The target is a polymerase beta nucleotidyltransferase domain-containing protein from Bacillota: MTIDSLKKVILSIANKYPIKKVFLFGSRAEKTDHENSDVDLIMEFFVPISLLTLSKIKLELEEILKLKVDIVHGPVRETDLIEIGKVVEVYAA

The starting binder is an antibody Fv: VH: QVQLVQSGAEVKKPGASVKVSCKAFGYTFTDYDLHWVRQAPGQGLEWVGWIFPENGFTRYAQKFQGRVTMTRDTSISTAYMELSRLRSDDTAVYYCARPPLTVFGDKASWGQGTMVTVSS VL: DIQMTQSPSSVSASVGDRVTIACQASQYGIIPVNWYQQRPGKAPQLLIYKDSSLESGVPSRFSGSGSGTDFTLTINSLQPEDFATYYCQQEGRYPLTFGGGTKLEIK

Predicted complex (target, then binder):
Amino acid sequence: MTIDSLKKVILSIANKYPIKKVFLFGSRAEKTDHENSDVDLIMEFFVPISLLTLSKIKLELEEILKLKVDIVHGPVRETDLIEIGKVVEVYAA
Amino acid sequence: QVQLVQSGAEVKKPGASVKVSCKAFGYTFTDYDLHWVRQAPGQGLEWVGWIFPENGFTRYAQKFQGRVTMTRDTSISTAYMELSRLRSDDTAVYYCARPPLTVFGDKASWGQGTMVTVSS
Amino acid sequence: DIQMTQSPSSVSASVGDRVTIACQASQYGIIPVNWYQQRPGKAPQLLIYKDSSLESGVPSRFSGSGSGTDFTLTINSLQPEDFATYYCQQEGRYPLTFGGGTKLEIK
Repeated sequence: MTIDSLKKVILSIANKYPIKKVFLFGSRAEKTDHENSDVDLIMEFFVPISLLTLSKIKLELEEILKLKVDIVHGPVRETDLIEIGKVVEVYAA
Repeated sequence: QVQLVQSGAEVKKPGASVKVSCKAFGYTFTDYDLHWVRQAPGQGLEWVGWIFPENGFTRYAQKFQGRVTMTRDTSISTAYMELSRLRSDDTAVYYCARPPLTVFGDKASWGQGTMVTVSS
Repeated sequence: DIQMTQSPSSVSASVGDRVTIACQASQYGIIPVNWYQQRPGKAPQLLIYKDSSLESGVPSRFSGSGSGTDFTLTINSLQPEDFATYYCQQEGRYPLTFGGGTKLEIK
């Protein structure tokens, strides 16, 4: 999985949901990933969404990517970024 | 069965408004975005905008910004598109469409279309 | 706005033929492309999404490909039901925009 292929997948999802920004974090952002590493994302939304909708986004991404996807409901605070580590912006509305 | 049923044809004069409805059947209305697409007679497709029914969030194509309003009533699983200050070049068939959600095997669905004719 | 230039605007073909329809995006970037079929008097129907993924129930004779700004729909071994108008659509940037359409007619 390349960052550009991830961006293309995220664009298609972002046209279905009120997604504002998406950031990649974890091993794939740190470039310590292996082939089967999880895809760790922070998603910010223009408006509040239900946990059910967030789960549907996660499941749709997993179906397309064929990888486990973990989604943190953003925004995250700068203090949380210290614990999260490197982030890569993969989508902005 | 998933179905989108639209309101009937409308004839309007320039300067009037039209409100087209789209009632959803066979799925959870708040789970999917809903798009509006129009097609002038003998012409191609033009995206008007979309609504997310869970919370009413909308995006419109810039050319319609200020003239289009998309709303929904979740209690009756119905979306609406209102277009104001109509002109003759707004004459088109207006479709509502639900995109696919592949994780549940749900495929895209389109309404039957609503003809809106604007004539003087 | 991203314009989608679709070619040809029409094509005549026979049952059993192979047809390729092209779309070109006016801007570079990451551009997901969908393809729709519209039969006369009917609503459009999604054939292909995200460049190359077939919608549920679409025959395997339809295929899509693309990279950069160049995207194609290929129909192998045309069937009588394939004579329709085809549209590409980009989902890379708002507004979502369609190509001008390709009318596929029986020869």

The site includes a target helix bearing Lys8, Leu11 and Ser12, the loop from Asn15 to Pro18, a hydrophobic patch at Phe46 and Val47, and a helix bearing Lys56 and Glu60. Binder residues are always marked heavy or light, and all others are the target's. Numbering runs sequentially along each chain. All structures and outcomes here are computed, and none has been measured.

Problem. With the starting design as parent, what follows from changing heavy phenylalanine 57 to methionine and light isoleucine 30 to valine?

Solution. The candidate comes out far behind in the prediction, with no reliable binding pose. In the parent, heavy Phe57 rests against Pro18, Phe46 and Val47, and light Ile30 against Asp4, Lys7, Lys8 and Leu11. Losing the ring or shortening the isoleucine could loosen this packing, but the effects cannot be separated.

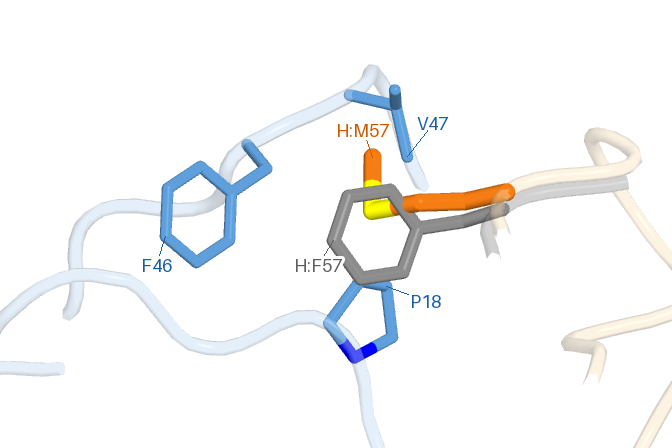
Heavy phenylalanine 57 (gray) to methionine (orange), overlaid on the parent's pose, with target Pro18, Phe46 and Val47 in blue. Dashes in these pictures mark polar contacts in a single prediction; some don't hold up in repeat predictions, and the text doesn't count them.

Problem. How does light proline 32 to leucine fare?

Solution. The calculation favors it, and it becomes the parent. Leucine keeps the proline's contacts with Lys8 and Leu11 and also reaches Ser12, probably covering the helix more fully. Several heavy-chain contacts shift too, so the benefit may not be purely local.

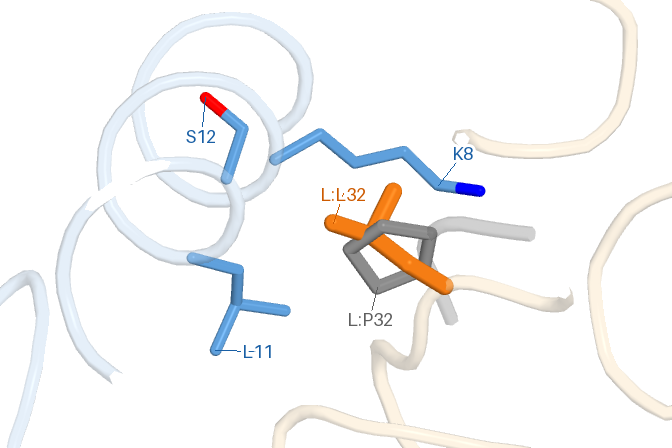
Light proline 32 to leucine, with target Lys8, Leu11 and Ser12.

Problem. What about heavy glutamate 54 to arginine with heavy asparagine 55 to aspartate?

Solution. By the model, this candidate is far less likely to bind. Heavy Glu54 hydrogen-bonds to Thr53 and the Ser50 backbone in the parent, and heavy Asn55 to the Pro48 backbone. The mutations may disrupt these bonds, though the new pose is too uncertain to tell.

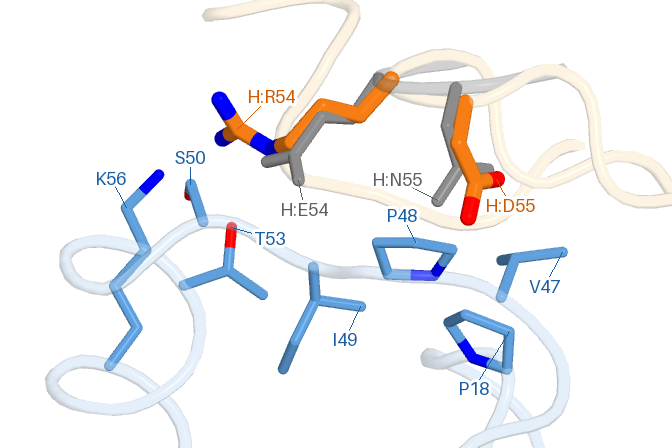
Heavy glutamate 54 to arginine and asparagine 55 to aspartate, overlaid on the parent's pose near target Pro48, Ser50 and Thr53.

Problem. What happens with heavy glutamate 54 to glutamine and light glycine 92 to proline?

Solution. The pair is strongly disfavored by the calculation and cannot be placed with confidence. Glutamine removes the charge facing Ser50 and Thr53, while proline constrains a backbone that only grazes Leu11 and Asn15. Either could be responsible.

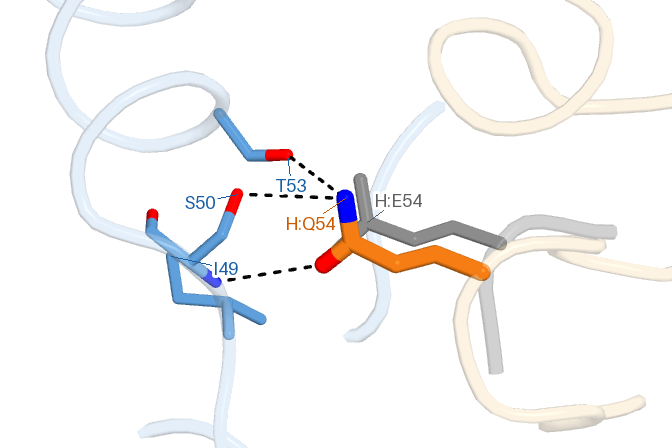
Heavy glutamate 54 to glutamine, with target Ile49, Ser50 and Thr53.

Problem. How does heavy glutamate 54 to arginine do alone?

Solution. It falls far behind in the prediction, again without a dependable pose. Arginine's side chain cannot accept hydrogen bonds as glutamate's does, which suggests that this parent relies on the bonds to Ser50 and Thr53.

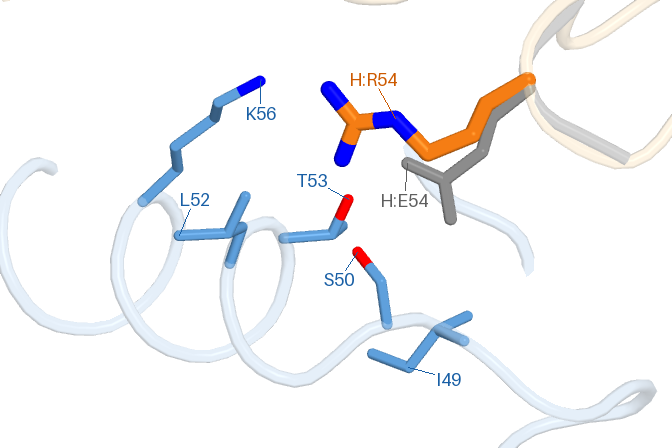
Heavy glutamate 54 to arginine, overlaid on the parent's pose near target Ser50, Thr53 and Lys56.

Problem. What if light leucine 96 to tryptophan accompanies heavy glutamate 54 to arginine and heavy asparagine 55 to aspartate?

Solution. Binding is much less likely, by the model, and no trustworthy pose emerges. Light Leu96 only brushes Asn15 in the parent, and enlarging it does not offset the two heavy mutations.

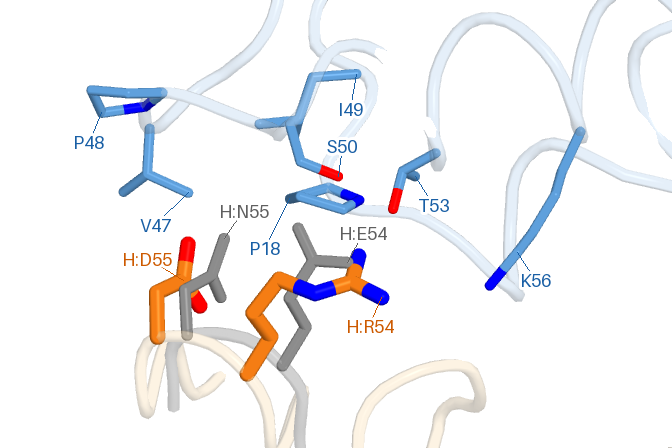
Heavy glutamate 54 to arginine and asparagine 55 to aspartate, overlaid on the parent's pose beside target Pro48, Ser50 and Thr53.

Problem. What comes of heavy aspartate 33 to leucine with light leucine 96 to tryptophan?

Solution. This candidate comes out ahead in the prediction, and both mutations carry forward. Where heavy Asp33 touches only Lys16, leucine lies along Asn15, Lys16, Tyr17 and Pro18, and its backbone hydrogen-bonds to that of Lys16. Nearby, heavy Tyr32 meets Tyr17 and heavy His35 bonds to the Asn15 backbone, while heavy Trp50 leaves Lys16 and Tyr17. A nonpolar side chain plausibly lets the target loop settle closer. Light Trp96 still only skims Asn15, but neither mutation is tested alone, so the credit belongs to the pair.

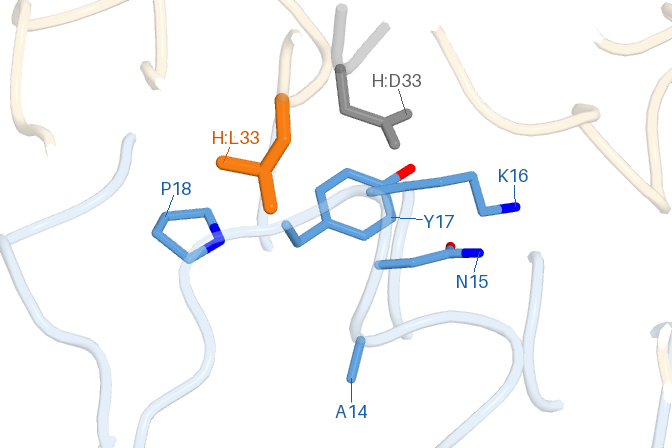
Heavy aspartate 33 to leucine, with target Ala14 through Pro18.

Problem. How does the model treat heavy tryptophan 50 to arginine with light aspartate 51 to tyrosine?

Solution. It rates the candidate far less likely to bind and finds no convincing pose. In the parent, heavy Trp50 covers Pro18 and Phe46, and light Asp51 forms a salt bridge with Lys8. One mutation puts charge against a nonpolar surface and the other removes a complementary charge, so both are suspects.

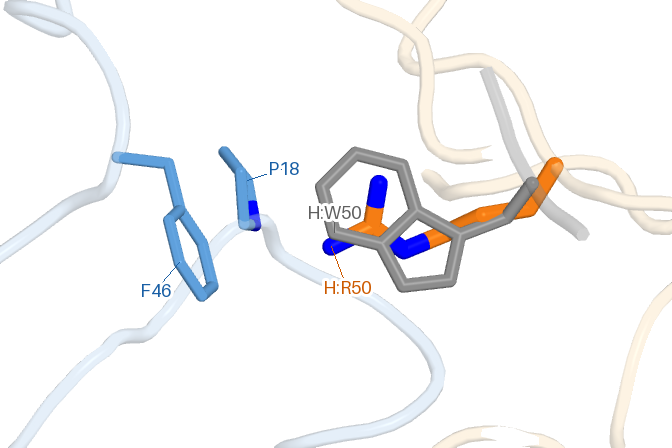
Heavy tryptophan 50 to arginine, with target Pro18 and Phe46.

Problem. What does heavy asparagine 55 to aspartate do alone?

Solution. The prediction is about level, and the parent stays. Either side chain lies against Val47. Heavy Glu54 loses its bonds to Ser50 and Thr53, hinting that this parent can spare them, although heavy Phe52 and heavy Pro100 gain contacts that may compensate.

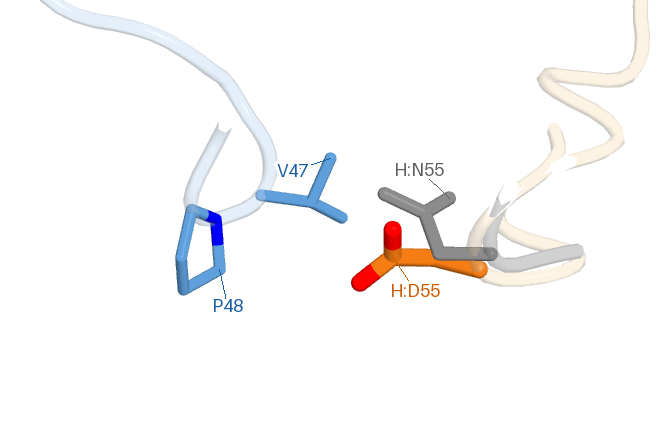
Heavy asparagine 55 to aspartate, with target Val47 and Pro48.

Problem. Where does heavy histidine 35 to tyrosine land?

Solution. It lands behind the parent in the prediction. Both residues hydrogen-bond to the Asn15 backbone, and the candidate even adds contacts elsewhere, so the contacts do not explain the result. The larger ring may fit less comfortably.

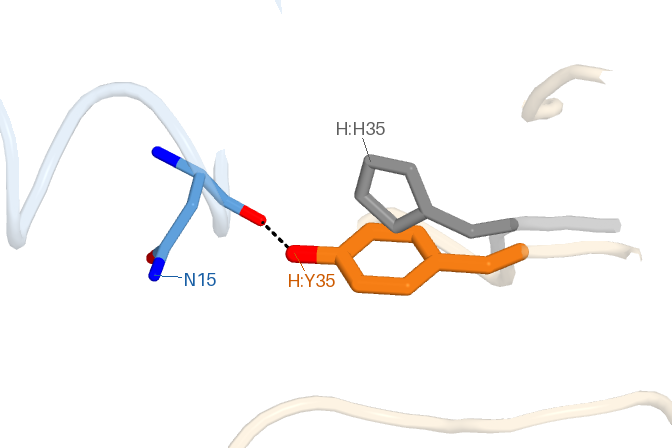
Heavy histidine 35 to tyrosine, with target Asn15.

Problem. What results from heavy phenylalanine 57 to alanine with light tyrosine 94 to methionine?

Solution. The calculation has no clear preference, so neither is kept. Heavy Ala57 retains Val47 but gives up Phe46, while light Met94 settles against Asn15, which the tyrosine only grazes. A loss and a gain may cancel, but the ring at heavy 57 appears dispensable in this combination.

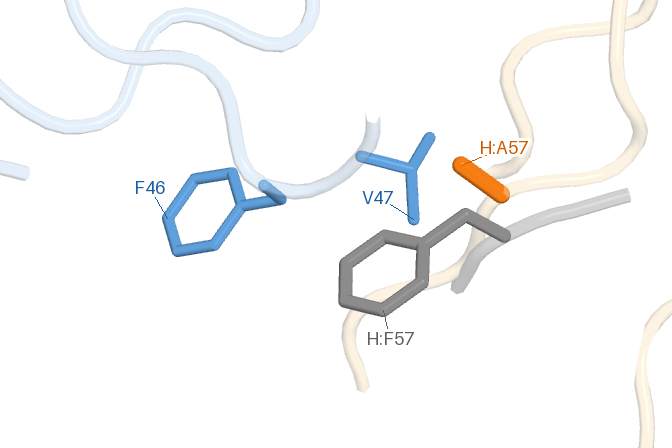
Heavy phenylalanine 57 to alanine, with target Phe46 and Val47.

Problem. How does heavy glutamate 54 to arginine fare on the present parent?

Solution. It roughly ties in the prediction and is not adopted. Arginine gives up the bonds to Ser50 and Thr53 and finds no lasting partner. The same mutation is very costly on the previous parent, so heavy Leu33 and light Trp96 together seem to steady the complex enough to make those bonds optional.

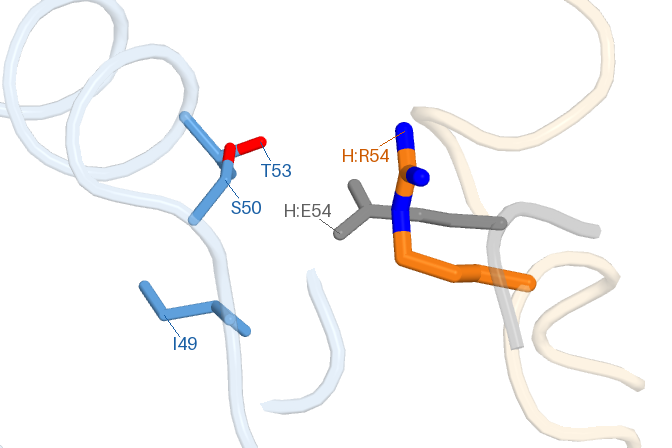
Heavy glutamate 54 to arginine, with target Ile49, Ser50 and Thr53.

Problem. What about combining heavy glutamate 54 to arginine, heavy arginine 59 to leucine and light glycine 29 to glutamate?

Solution. The combination is favored by the calculation and becomes the parent. Neither heavy Arg54 nor light Glu29 holds a steady contact with the target. Heavy Leu59 sits against Phe46, as the arginine it replaces does, and a nonpolar side chain may suit that ring better. This is only an inference, since that mutation is never isolated.

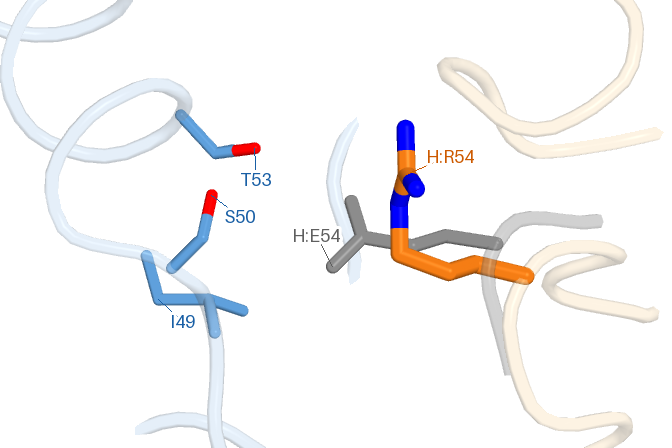
Heavy glutamate 54 to arginine, beside target Ile49, Ser50 and Thr53.

Problem. What is the effect of light tyrosine 94 to arginine?

Solution. The model makes this candidate less likely to bind. Both side chains touch Ala93 and no other contact changes, which leaves the cause unclear.

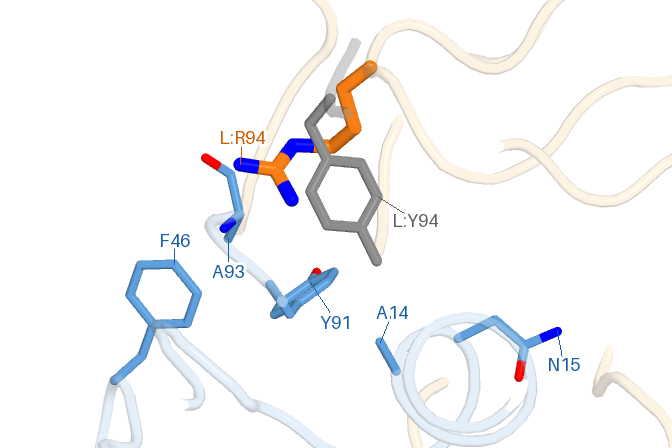
Light tyrosine 94 to arginine, with target Asn15, Phe46, Tyr91 and Ala93.

Problem. How does light glutamate 29 to valine compare?

Solution. The prediction is essentially unchanged, and the glutamate stays. Neither residue engages the target consistently, so a negative charge here seems unnecessary.

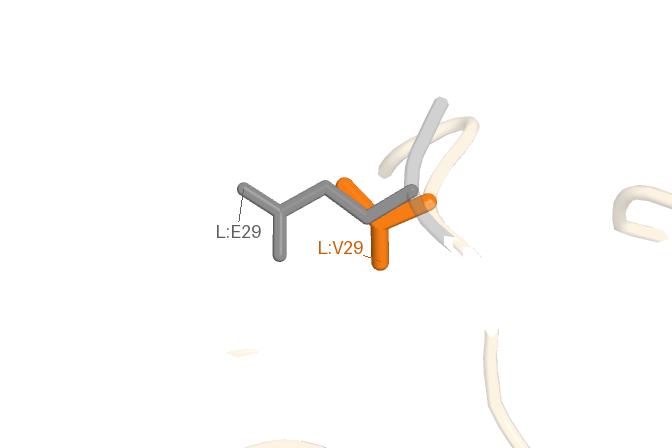
Light glutamate 29 to valine, with no target residue near enough to draw.

Problem. What follows from heavy phenylalanine 57 to lysine, heavy proline 99 to leucine and light tyrosine 94 to serine?

Solution. The calculation strongly disfavors the candidate and yields no reliable pose. In the parent, heavy Phe57 meets Phe46 and Val47, heavy Pro99 meets Asn15, and light Tyr94 meets Ala93. Charge on the hydrophobic patch, a reshaped CDR-H3 or lost packing could each contribute.

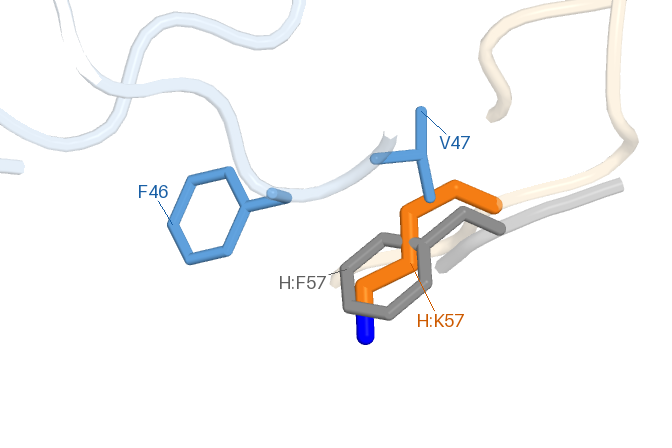
Heavy phenylalanine 57 to lysine, with target Phe46 and Val47.

The best design carries heavy Leu33, Arg54 and Leu59 with light Glu29, Leu32 and Trp96. It comes out far ahead of the start in the prediction, with a confidently modelled interface: VH: QVQLVQSGAEVKKPGASVKVSCKAFGYTFTDYLLHWVRQAPGQGLEWVGWIFPRNGFTLYAQKFQGRVTMTRDTSISTAYMELSRLRSDDTAVYYCARPPLTVFGDKASWGQGTMVTVSS VL: DIQMTQSPSSVSASVGDRVTIACQASQYEIILVNWYQQRPGKAPQLLIYKDSSLESGVPSRFSGSGSGTDFTLTINSLQPEDFATYYCQQEGRYPWTFGGGTKLEIK

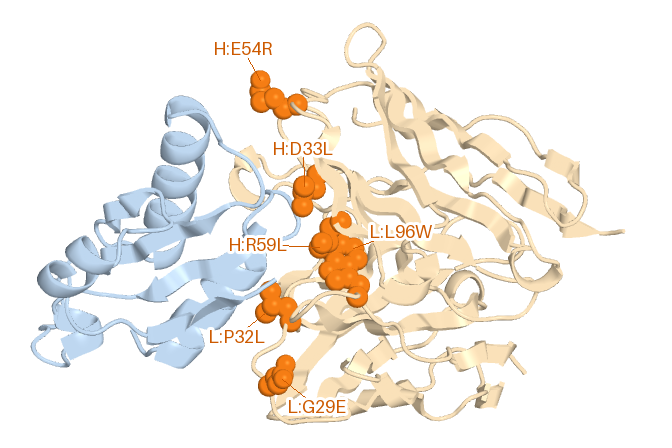
The final complex, with the target pale blue, the binder pale orange and the side chains that differ from the start as orange spheres.

The predictions favor a binder that fits closely around the target's Asn15 to Pro18 loop. Nonpolar heavy Leu33 lies along it, heavy His35 bonds to its backbone, and heavy Pro99, light Glu91 and light Trp96 surround Asn15. Over Pro18, Phe46 and Val47, the favored surface is aromatic or aliphatic, supplied by heavy Trp50, Phe52, Phe57 and Leu59. Along the Lys8 helix, it is aliphatic light Ile30 and Leu32, with acidic light Asp51 pairing with Lys8. Heavy Asp31 similarly pairs with Lys56.

The calculation disfavors tyrosine at heavy 35 and arginine at light 94. Positive charge at heavy 50 or 57 also looks risky, though it appears only alongside other mutations. Light 29 seems tolerant, whereas the predictions favor keeping glutamate at heavy 54 until heavy Leu33 and light Trp96 are in place.